# Shaping an antibody against Aste57867_24379

The target is the Aste57867_24379 protein of Aphanomyces stellatus, or possibly one domain of it.

Target sequence: MEPMREYTVEDLLEAVKAGRVDNMQAIFDEGHADVNAEGKIMNDNGHEDSRTALAYACELGRNDAVTFLLSRDNIQVDFKCGKVR

Starting antibody Fv: VH: EVQLQESGPSLVKPSQTLSLTCSVTGDVDDDDDWSWIRKFPGNKLEYMGYIESDGDTYYHPSLKSRISITRDTSKNQYYLQLNSVTTEDTATYYCASFDGDVWGAGTTVTVSS VL: DIVLTQSPATLSVTPGDSVSLSCRASQSVQLLLHWYQQKSHESPRLLIKYVKFSLSGIPSRFSGSGSGTDFTLSINSVETEDFGMYFCQQTYSLPYTFGGGTKLEIK

Predicted complex (target, then binder):
């Protein structure tokens, strides 16, 4: 039996929001993360929205997170620049 | 698909205000952000600023005292206003999507007496 | 402001040659470095974003490399439609800045 639950895309998005690249690294070290998965975020107005980690990092200006994600194999960069509403 | 087109005067006198319009057509997304960029004679590009979908703006610090970027979302039009122009403002002006994927054709503005 | 220095200013080549264009930043921009092409009488065209990721429809002969302060755009076997200006741009720090450009011209 695996000793830990699998990380979710929402765990990755929370690490991006917090600027915690060490937490992002831990998620990918587990080996189950899909770097391109879209997950749910709560915008400043309390509305649910959907983002990839890279798009979210770009919107938040988390440059170290952006660089970390860009360094992942198979990262997809096909996203439109936008803001969370 | 989105298309951008700049419009406005091609000749402006020194000390006047340069006013340009970017018209956005096609499959327009209300969440998009839009930029103004200019290219001087001699091929120098300058990122002038942008306007976000919520109306917030950024302006290049060297222009901040005389630039204004505004919008009319009902017309999908975005406006550049540059006050107190000099001959150094002679350039080709572009609007573009914030991410640089789509650019207008550009409009050349000469500032001359 | 982060200064991007492109070299050479002009690169004269024969179609079929392979070339490399340099962009150097005055401080690290990590991977937030992009390449544009601009041909005569056209608007800029984004070729490559984030150092190495080609936009849809960009020929495979274009590739990018580098990180931090030293970046390269490579064109393998230049074609006649490739002549024009090439600019790098950083989006690491506001104000976003462009390099001075490299003119790729026919020998």
């Amino acid at each position: 039996m695996e000793p830990m639950r699998e990380y979710t895309v929402e765990d990755l998005l929370e690490a991006v929001k917090a600027g915690r690249v060490d937490n992002m690294q831990a998620i990918f070290d587990e080996g189950h993360a899909d770097v391109n998965a879209e997950g749910k975020i709560m915008n400043d107005n309390g509305h649910e929205d959907s983002r990839t980690a890279l798009a979210y990092a770009c919107e938040l200006g988390r440059n170290d997170a952006v660089t970390f994600l860009l360094s992942r194999d198979n990262i997809q960069v096909d996203f439109k620049c936008g803001k969370v509403r | 698909e989105v298309q951008l087109q700049e419009s406005g005067p091609s000749l402006v006198k020194p000390s006047q205000t340069l006013s340009l319009t970017c018209s956005v057509t096609g499959d327009v997304d209300d969440d998009d952000d839009w930029s103004w960029i200019r290219k001087f004679p001699g091929n120098k590009l300058e990122y002038m600023g942008y306007i976000e979908s919520d109306g917030d703006t950024y302006y290049h610090p060297s222009l901040k005292s005389r630039i204004s970027i505004t919008r009319d979302t009902s017309k999908n039009q975005y406006y550049l206003q540059l006050n107190s122009v000099t001959t150094e403002d002679t350039a080709t002006y572009y609007c573009a999507s914030f991410d640089g994927d789509v650019w207008g054709a550009g409009t050349t503005v000469t500032v001359s007496s | 402001d982060i200064v991007l220095t492109q070299s050479p200013a002009t690169l004269s080549v024969t179609p079929g040659d392979s070339v490399s264009l340099s962009c150097r930043a005055s401080q690290s921009v990590q991977l937030l470095l992009h390449w544009y092409q601009q041909k005569s009488h056209e608007s800029p065209r984004l070729l490559i974003k984030y150092v190495k990721f080609s936009l849809s429809g960009i020929p495979s002969r274009f590739s990018g490399s580098g990180s931090g302060t030293d970046f390269t755009l490579s064109i393998n076997s230049v074609e006649t439609e490739d002549f024009g200006m090439y600019f790098c741009q950083q989006t690491y720090s506001l104000p976003y800045t462009f390099g001075g450009g490299t003119k790729l011209e026919i020998k």

The site spans a target helix bearing Asn63, Asp64, Val66, Thr67 and Leu70, and a loop from Ile75 to Arg85. Antibody residues are numbered sequentially along each chain; those without a chain label belong to the target.

Every structure and outcome here is a computer prediction, not a measurement. Each round alters the reference, the best design so far, and its changes are dropped unless it becomes the new reference.

## Round 1: heavy-chain Ser53Lys and Asp99Asn, light-chain Lys52Leu

Problem: What follows from altering charge in CDR-H2, H3 and L2?

Solution: The set is predicted to impair binding. Heavy-chain Asp99 only grazes Phe79, light-chain Lys52 grazes Leu70, and heavy-chain Ser53 has no stable partner. With no reliable pose for the variant, the cause is unclear.

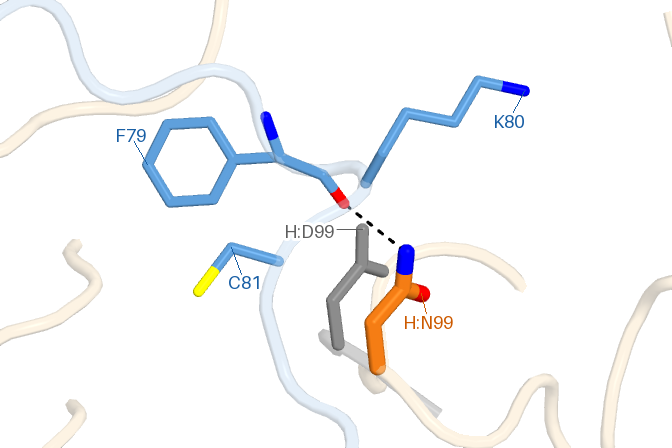
Heavy-chain Asp99Asn near Phe79, Lys80 and Cys81, with the old side chain gray, the new orange and target residues blue. The close-ups each come from a single predicted structure, whose polar contacts are dashed; some don't hold up in repeat predictions, and the text doesn't count them.

## Round 2: heavy-chain Asp30Trp, light-chain Tyr50Trp and Phe53Met

Problem: Do tryptophans in CDR-H1 and L2 suit the site, alongside a flexible methionine?

Solution: A large loss is predicted, with no dependable pose. In the reference, light-chain Tyr50 and Phe53 together cover Leu70, Ile75, Val77 and Phe79. Reshaping both may spoil their fit to this hydrophobic patch.

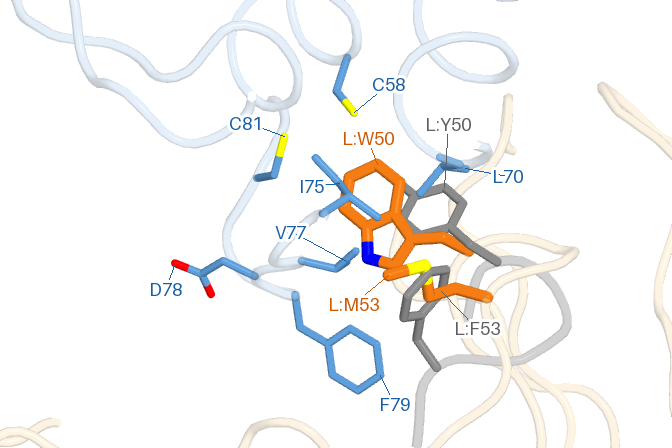
Light-chain Tyr50Trp and Phe53Met beside Leu70, Ile75, Val77 and Phe79.

## Round 3: heavy-chain Asp54Gln, light-chain Tyr50Phe and Thr91Val

Problem: What if CDR-H2 loses a charge while L2 and L3 each lose a hydroxyl?

Solution: This is predicted to be helpful and becomes the reference. Heavy-chain Gln54 hydrogen-bonds to Asp44, which an aspartate would tend to repel. Light-chain Phe50 keeps Leu70 but trades Val77 and Phe79 for Cys58 and Gly82, while light-chain Val91 brushes Val84. Any of the three could contribute.

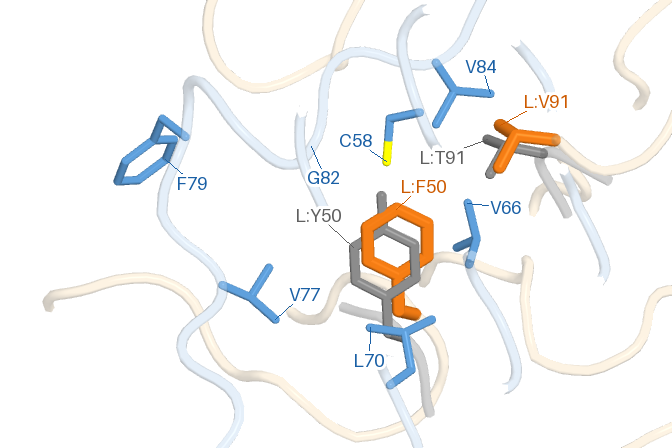
Light-chain Tyr50Phe and Thr91Val among Cys58, Leu70, Gly82 and Val84.

## Round 4: heavy-chain Phe98Thr, light-chain Tyr92Leu

Problem: How does the design fare with one ring fewer in each CDR3?

Solution: It is predicted to bind more weakly. Heavy-chain Phe98 lies against Lys83, Val84 and Arg85, whereas threonine just reaches Val84, and heavy-chain Asp33 loses its salt bridge to Arg85. Light-chain Leu92 retains the contacts with Asn63, and light-chain Tyr96 gains some, evidently without compensating.

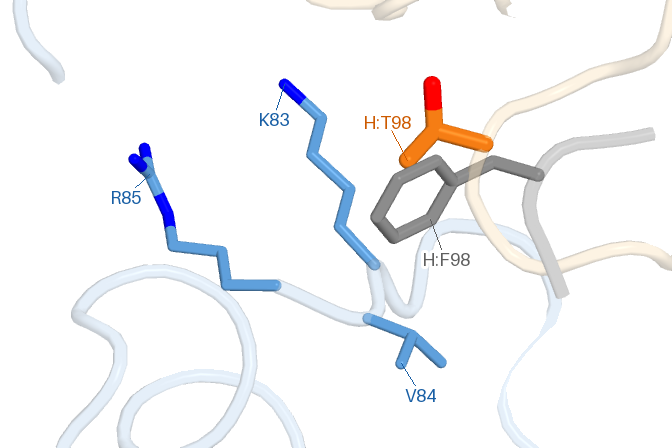
Heavy-chain Phe98Thr beside Lys83, Val84 and Arg85.

## Round 5: heavy-chain Asp32Asn, light-chain Phe50Leu and Tyr92Ser

Problem: What about a neutral amide in CDR-H1 with smaller side chains in L2 and L3?

Solution: The combination is predicted to be very damaging, and no pose is trustworthy. It removes heavy-chain Asp32's salt bridge to Lys80 and the light-chain rings resting on Leu70 and Asn63, so the blame cannot be divided.

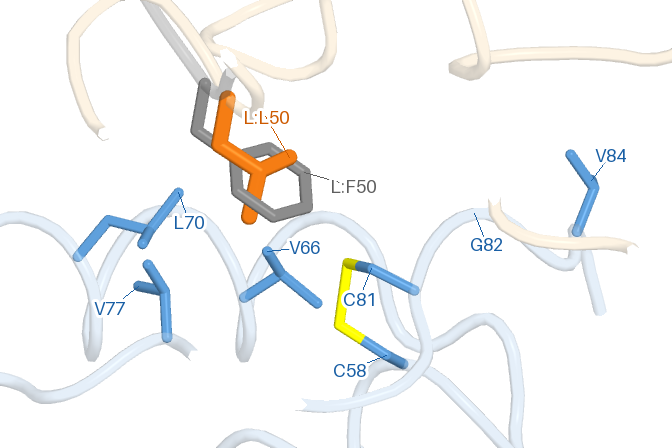
Light-chain Phe50Leu near Cys58, Leu70 and Gly82.

## Round 6: light-chain Leu31Ile and Tyr96Trp

Problem: What do an isomer in CDR-L1 and a larger ring in L3 bring?

Solution: They bring a steep predicted loss and an unresolved pose. Light-chain Leu31 nestles against Thr67 and Leu70, where isoleucine's earlier branching may fit poorly. Tryptophan also cannot reproduce light-chain Tyr96's hydroxyl, the likely donor to the Val84 backbone.

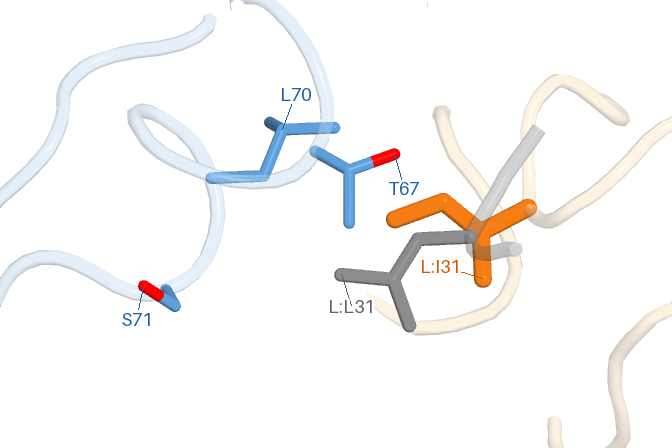
Light-chain Leu31Ile beside Thr67 and Leu70.

## Round 7: heavy-chain Asp29Glu and Asp33Glu, light-chain Val91Leu

Problem: Does one extra carbon matter at two CDR-H1 positions and one in L3?

Solution: The changes are predicted to be tolerated, with no gain, so the reference stays. Heavy-chain position 29 loses its salt bridge to Lys80, and position 33 leaves Lys83 and Arg85 for the like-charged Asp44. Light-chain Leu91 grazes Asn63 instead of Val84. These contacts do not explain the even result.

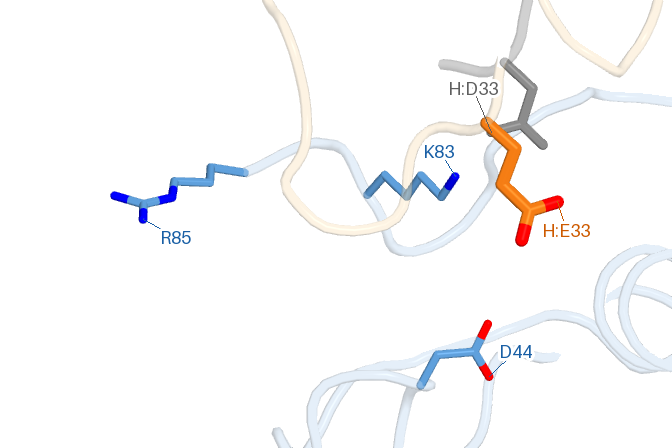
Heavy-chain Asp33Glu with Asp44, Lys83 and Arg85.

## Round 8: heavy-chain Phe98Met, light-chain Phe53His

Problem: What happens when phenylalanines in CDR-H3 and L2 are replaced?

Solution: The pair is predicted to improve binding and is carried forward. Heavy-chain Met98 gives up its predecessor's packing, and light-chain His53 keeps Val77 but loses Leu70 and Ile75. The benefit may arise elsewhere: heavy-chain Asp31 gains a salt bridge to Arg51, and heavy-chain Gln54 settles against Asp44.

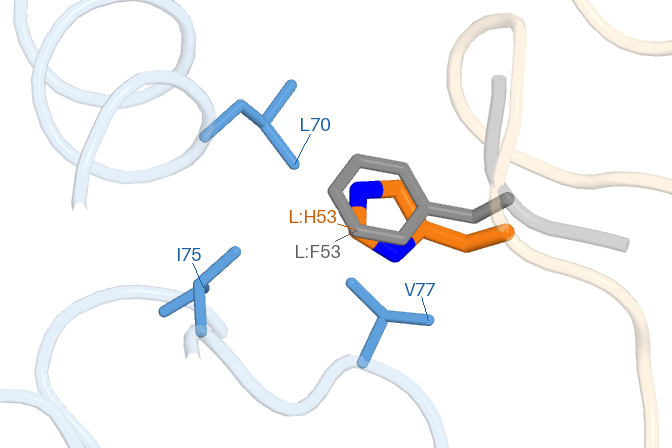
Light-chain Phe53His near Leu70, Ile75 and Val77.

## Round 9: heavy-chain Gln54Asp and Asp99Asn, light-chain Phe50Tyr

Problem: How do two reversions combine with an amide in CDR-H3?

Solution: They are predicted to be harmful. Heavy-chain Asp54 puts negative charge near Asp44, where glutamine packs in the reference, so repulsion is plausible. Light-chain Tyr50 exchanges Cys58 for Cys81, which heavy-chain Asn99 also brushes.

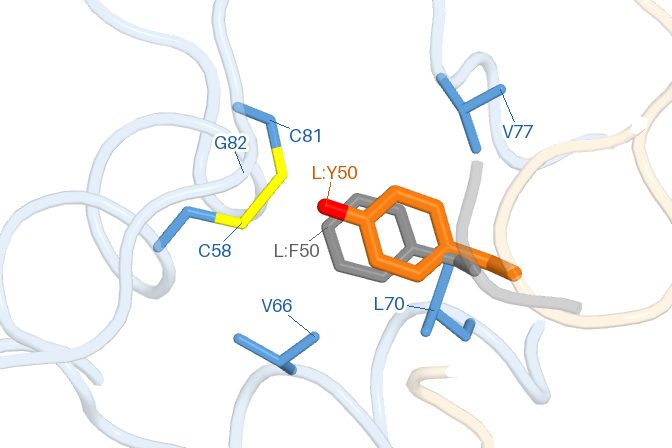
Light-chain Phe50Tyr among Cys58, Leu70, Val77 and Cys81.

## Round 10: light-chain Ser56Asn and Tyr92Arg

Problem: What comes of an amide in CDR-L2 and a positive charge in L3?

Solution: The variant is predicted to bind far more weakly. Light-chain Arg92 keeps the backbone hydrogen bond to Asn63 but loses tyrosine's packing there. Light-chain position 56 has no lasting contact either way, making arginine the likelier cause.

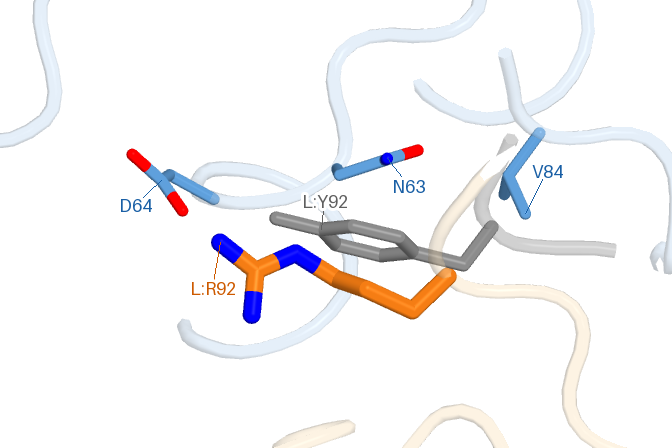
Light-chain Tyr92Arg near Asn63 and Asp64.

## Round 11: light-chain Leu31Asn and His53Trp

Problem: Can CDR-L1 turn more polar while L2 grows bulkier?

Solution: A major loss is predicted, without a credible pose. Asparagine may be a poor substitute for light-chain Leu31 against Thr67 and Leu70, and tryptophan may crowd the spot where light-chain His53 meets Val77.

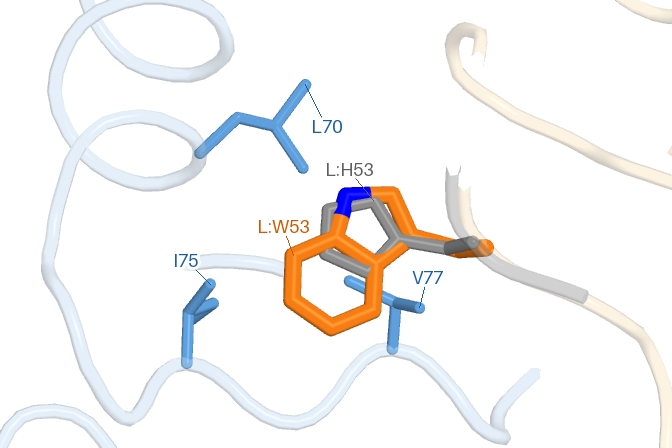
Light-chain His53Trp beside Leu70, Ile75 and Val77.

## Round 12: heavy-chain Gln54Asp, light-chain Leu32Phe

Problem: How does a CDR-H2 reversion fare with a new ring in L1?

Solution: This is predicted to impair binding. Heavy-chain Asp54 loses glutamine's contacts with Asp44 and Asn45. Light-chain Phe32 still touches Asn63 and Val66, but its bulk may displace its neighbors: light-chain Gln30 and Tyr92 lose hydrogen bonds to Asp64 and Asn63, and light-chain Leu31 leaves Thr67.

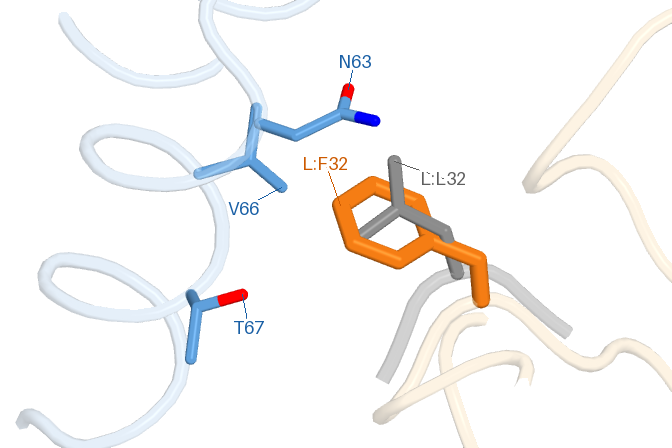
Light-chain Leu32Phe against Asn63, Val66 and Thr67.

## Round 13: heavy-chain Asp29Glu and Asp31Glu, light-chain Leu31Trp

Problem: What if side chains grow in both CDR1 loops?

Solution: The result is predicted to be highly damaging, and its pose is uncertain. Heavy-chain Asp29 has no steady partner, but lengthening heavy-chain Asp31 could upset its bonds to Asn43 and Arg51. Tryptophan may overfill light-chain Leu31's place on the helix.

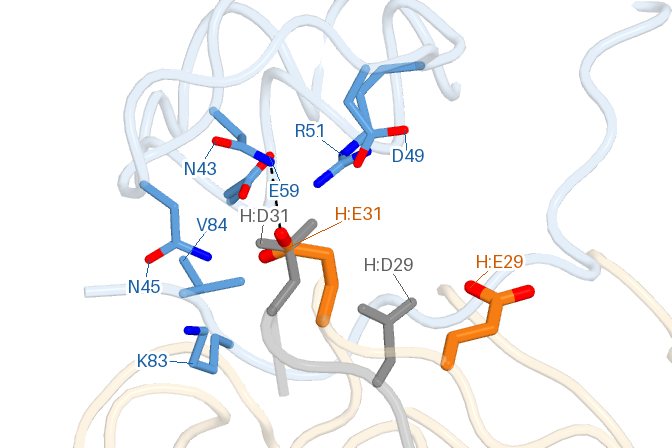
Heavy-chain Asp31Glu and Asp29Glu near Asn43, Asp49 and Arg51.

## Round 14: heavy-chain Asp32Ile and Asp101Trp, light-chain Tyr96Phe

Problem: What do more hydrophobic residues do in CDR-H1, H3 and L3?

Solution: They give a predicted gain and a new reference. None of the three old residues has a steady contact at this stage. Heavy-chain Trp101 now packs against Lys80 and light-chain Phe96 against Arg85, plausibly because rings suit these long side chains. Heavy-chain Ile32 stays unengaged, while heavy-chain Gln54 and light-chain Ser56 gain hydrogen bonds to Lys83 and Asp78.

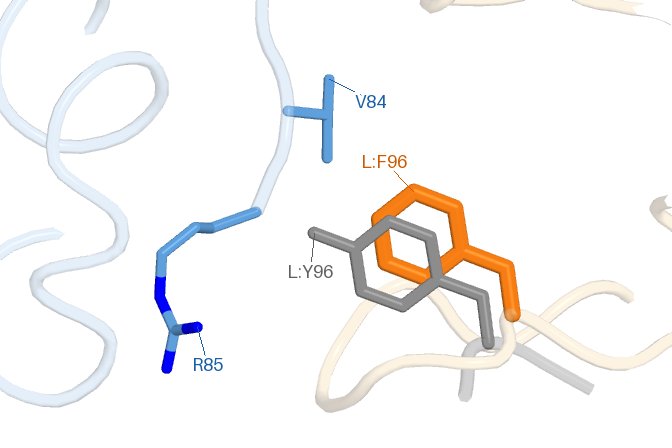
Light-chain Tyr96Phe beside Val84 and Arg85.

## Round 15: heavy-chain Asp33Glu and Asp99Ser, light-chain Tyr92Met

Problem: How do a longer CDR-H1 acid, an H3 serine and an L3 methionine compare?

Solution: Weaker binding is predicted. The heavy-chain replacements keep their packing on Lys83 and Val84. Light-chain Met92, however, abandons Asn63 for a backbone hydrogen bond to Arg85, and light-chain Phe50 loses Val66, suggesting a looser hold on the helix.

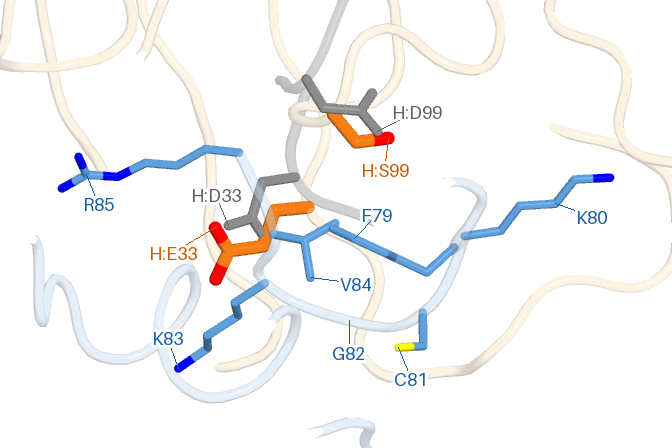
Heavy-chain Asp99Ser and Asp33Glu near Lys83, Val84 and Arg85.

## Round 16: heavy-chain Asp99Gly, light-chain Ser93Gly

Problem: What does a glycine in each CDR3 do?

Solution: The pair is predicted to be advantageous and is kept. Heavy-chain Gly99 only skims Val84, where aspartate packs, and light-chain position 93 remains without a partner. Added room or flexibility may let neighbors settle: heavy-chain Asp31 and Ser53 bond to Lys83, and heavy-chain Trp101 reaches Phe79, although light-chain contacts with Cys58, Asn63 and Val77 thin out.

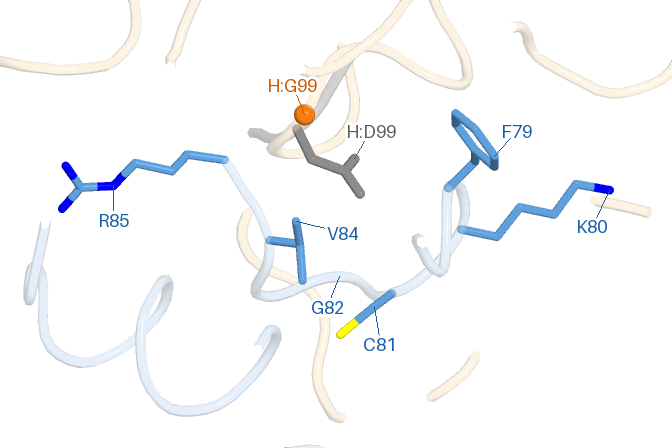
Heavy-chain Asp99Gly near Phe79, Val84 and Arg85.

## Round 17: heavy-chain Asp33Gly, light-chain Leu31Ile and Ser54Glu

Problem: What about a CDR-H1 glycine, an L1 isoleucine and an L2 acid?

Solution: These are predicted to be severely harmful, leaving no convincing pose. Glycine cannot form heavy-chain Asp33's salt bridge to Lys83, and light-chain Leu31's fit on the helix may suffer again. Light-chain Ser54 merely grazes Phe79, so its part is unclear.

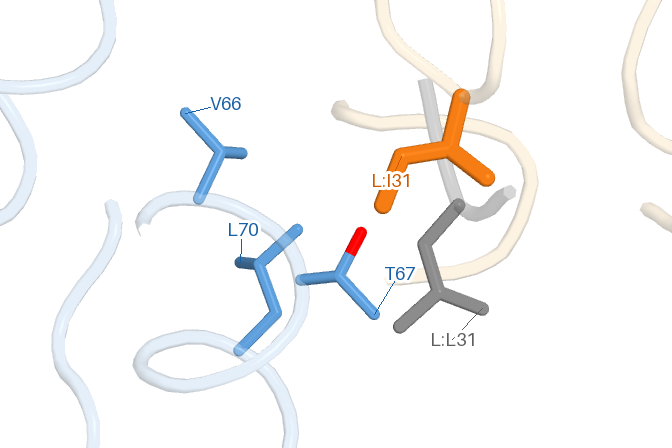
Light-chain Leu31Ile near Val66, Thr67 and Leu70.

## Round 18: light-chain Leu31Val and Phe50Arg

Problem: How do a shorter CDR-L1 residue and a charged L2 residue fare?

Solution: Binding is predicted to fall sharply, with no reliable pose. Arginine would put charge where light-chain Phe50 meets Leu70, Val77 and Val84, and valine may not span Thr67 and Leu70 as leucine does.

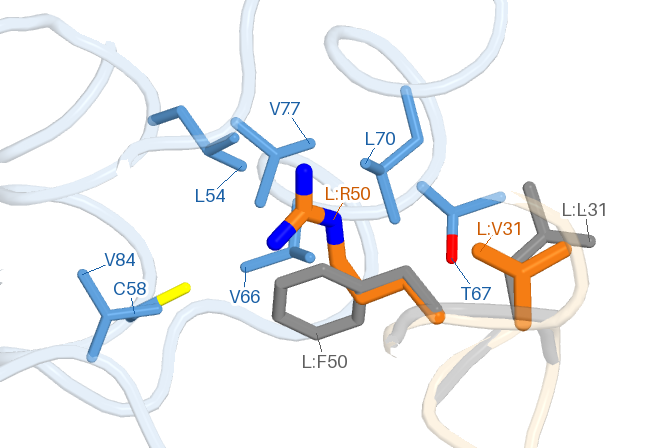
Light-chain Phe50Arg and Leu31Val, overlaid on the earlier design's pose, near Thr67, Leu70, Val77 and Val84.

## The resulting design

The best design comes from round 16 and carries the changes of rounds 3, 8, 14 and 16. It is predicted to bind far more tightly than the start, with moderate confidence in its modelled interface.

Final sequence: VH: EVQLQESGPSLVKPSQTLSLTCSVTGDVDDDIDWSWIRKFPGNKLEYMGYIESQGDTYYHPSLKSRISITRDTSKNQYYLQLNSVTTEDTATYYCASMGGWVWGAGTTVTVSS VL: DIVLTQSPATLSVTPGDSVSLSCRASQSVQLLLHWYQQKSHESPRLLIKFVKHSLSGIPSRFSGSGSGTDFTLSINSVETEDFGMYFCQQVYGLPFTFGGGTKLEIK

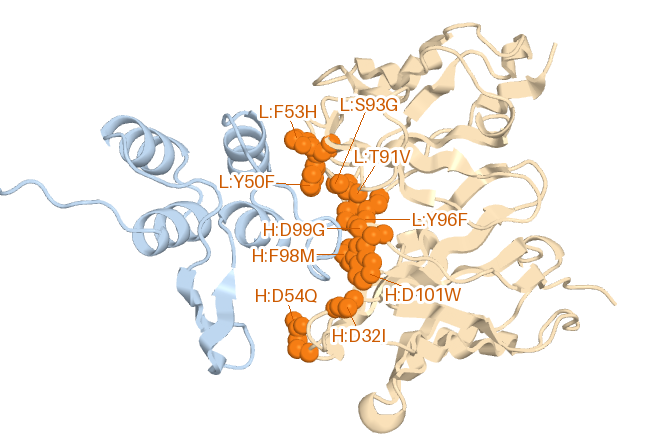
The whole final complex, with the target pale blue, the binder pale orange and side chains that differ from the start as orange spheres.

## What this target wants

Because changes always came in groups, preferences at single positions are inferences.

Along the helix, the predictions favor light-chain Gln30 hydrogen-bonding to Asp64 and Thr67, leucines at light-chain 31 and 32, and light-chain Tyr92 against Asn63. Every variant replacing light-chain Leu31 or Tyr92 is a predicted loss. Over Leu70, Val77 and Phe79, they favor moderately sized rings, light-chain Phe50 and His53.

On the loop's basic end, they favor heavy-chain Asp31 and Asp33 as salt-bridge partners for Lys83, with the former also reaching Arg51, and neutral Gln54 in the same chain as a hydrogen-bond partner. Heavy-chain Trp101 covers Phe79 and Lys80, while heavy-chain Met98 and light-chain Val91 and Phe96 surround Arg85, with glycine at heavy-chain 99.

The predictions argue against tryptophan at light-chain 31, 50 or 53, arginine at light-chain 50 or 92, and an acid at heavy-chain 54, close to the target's Asp44.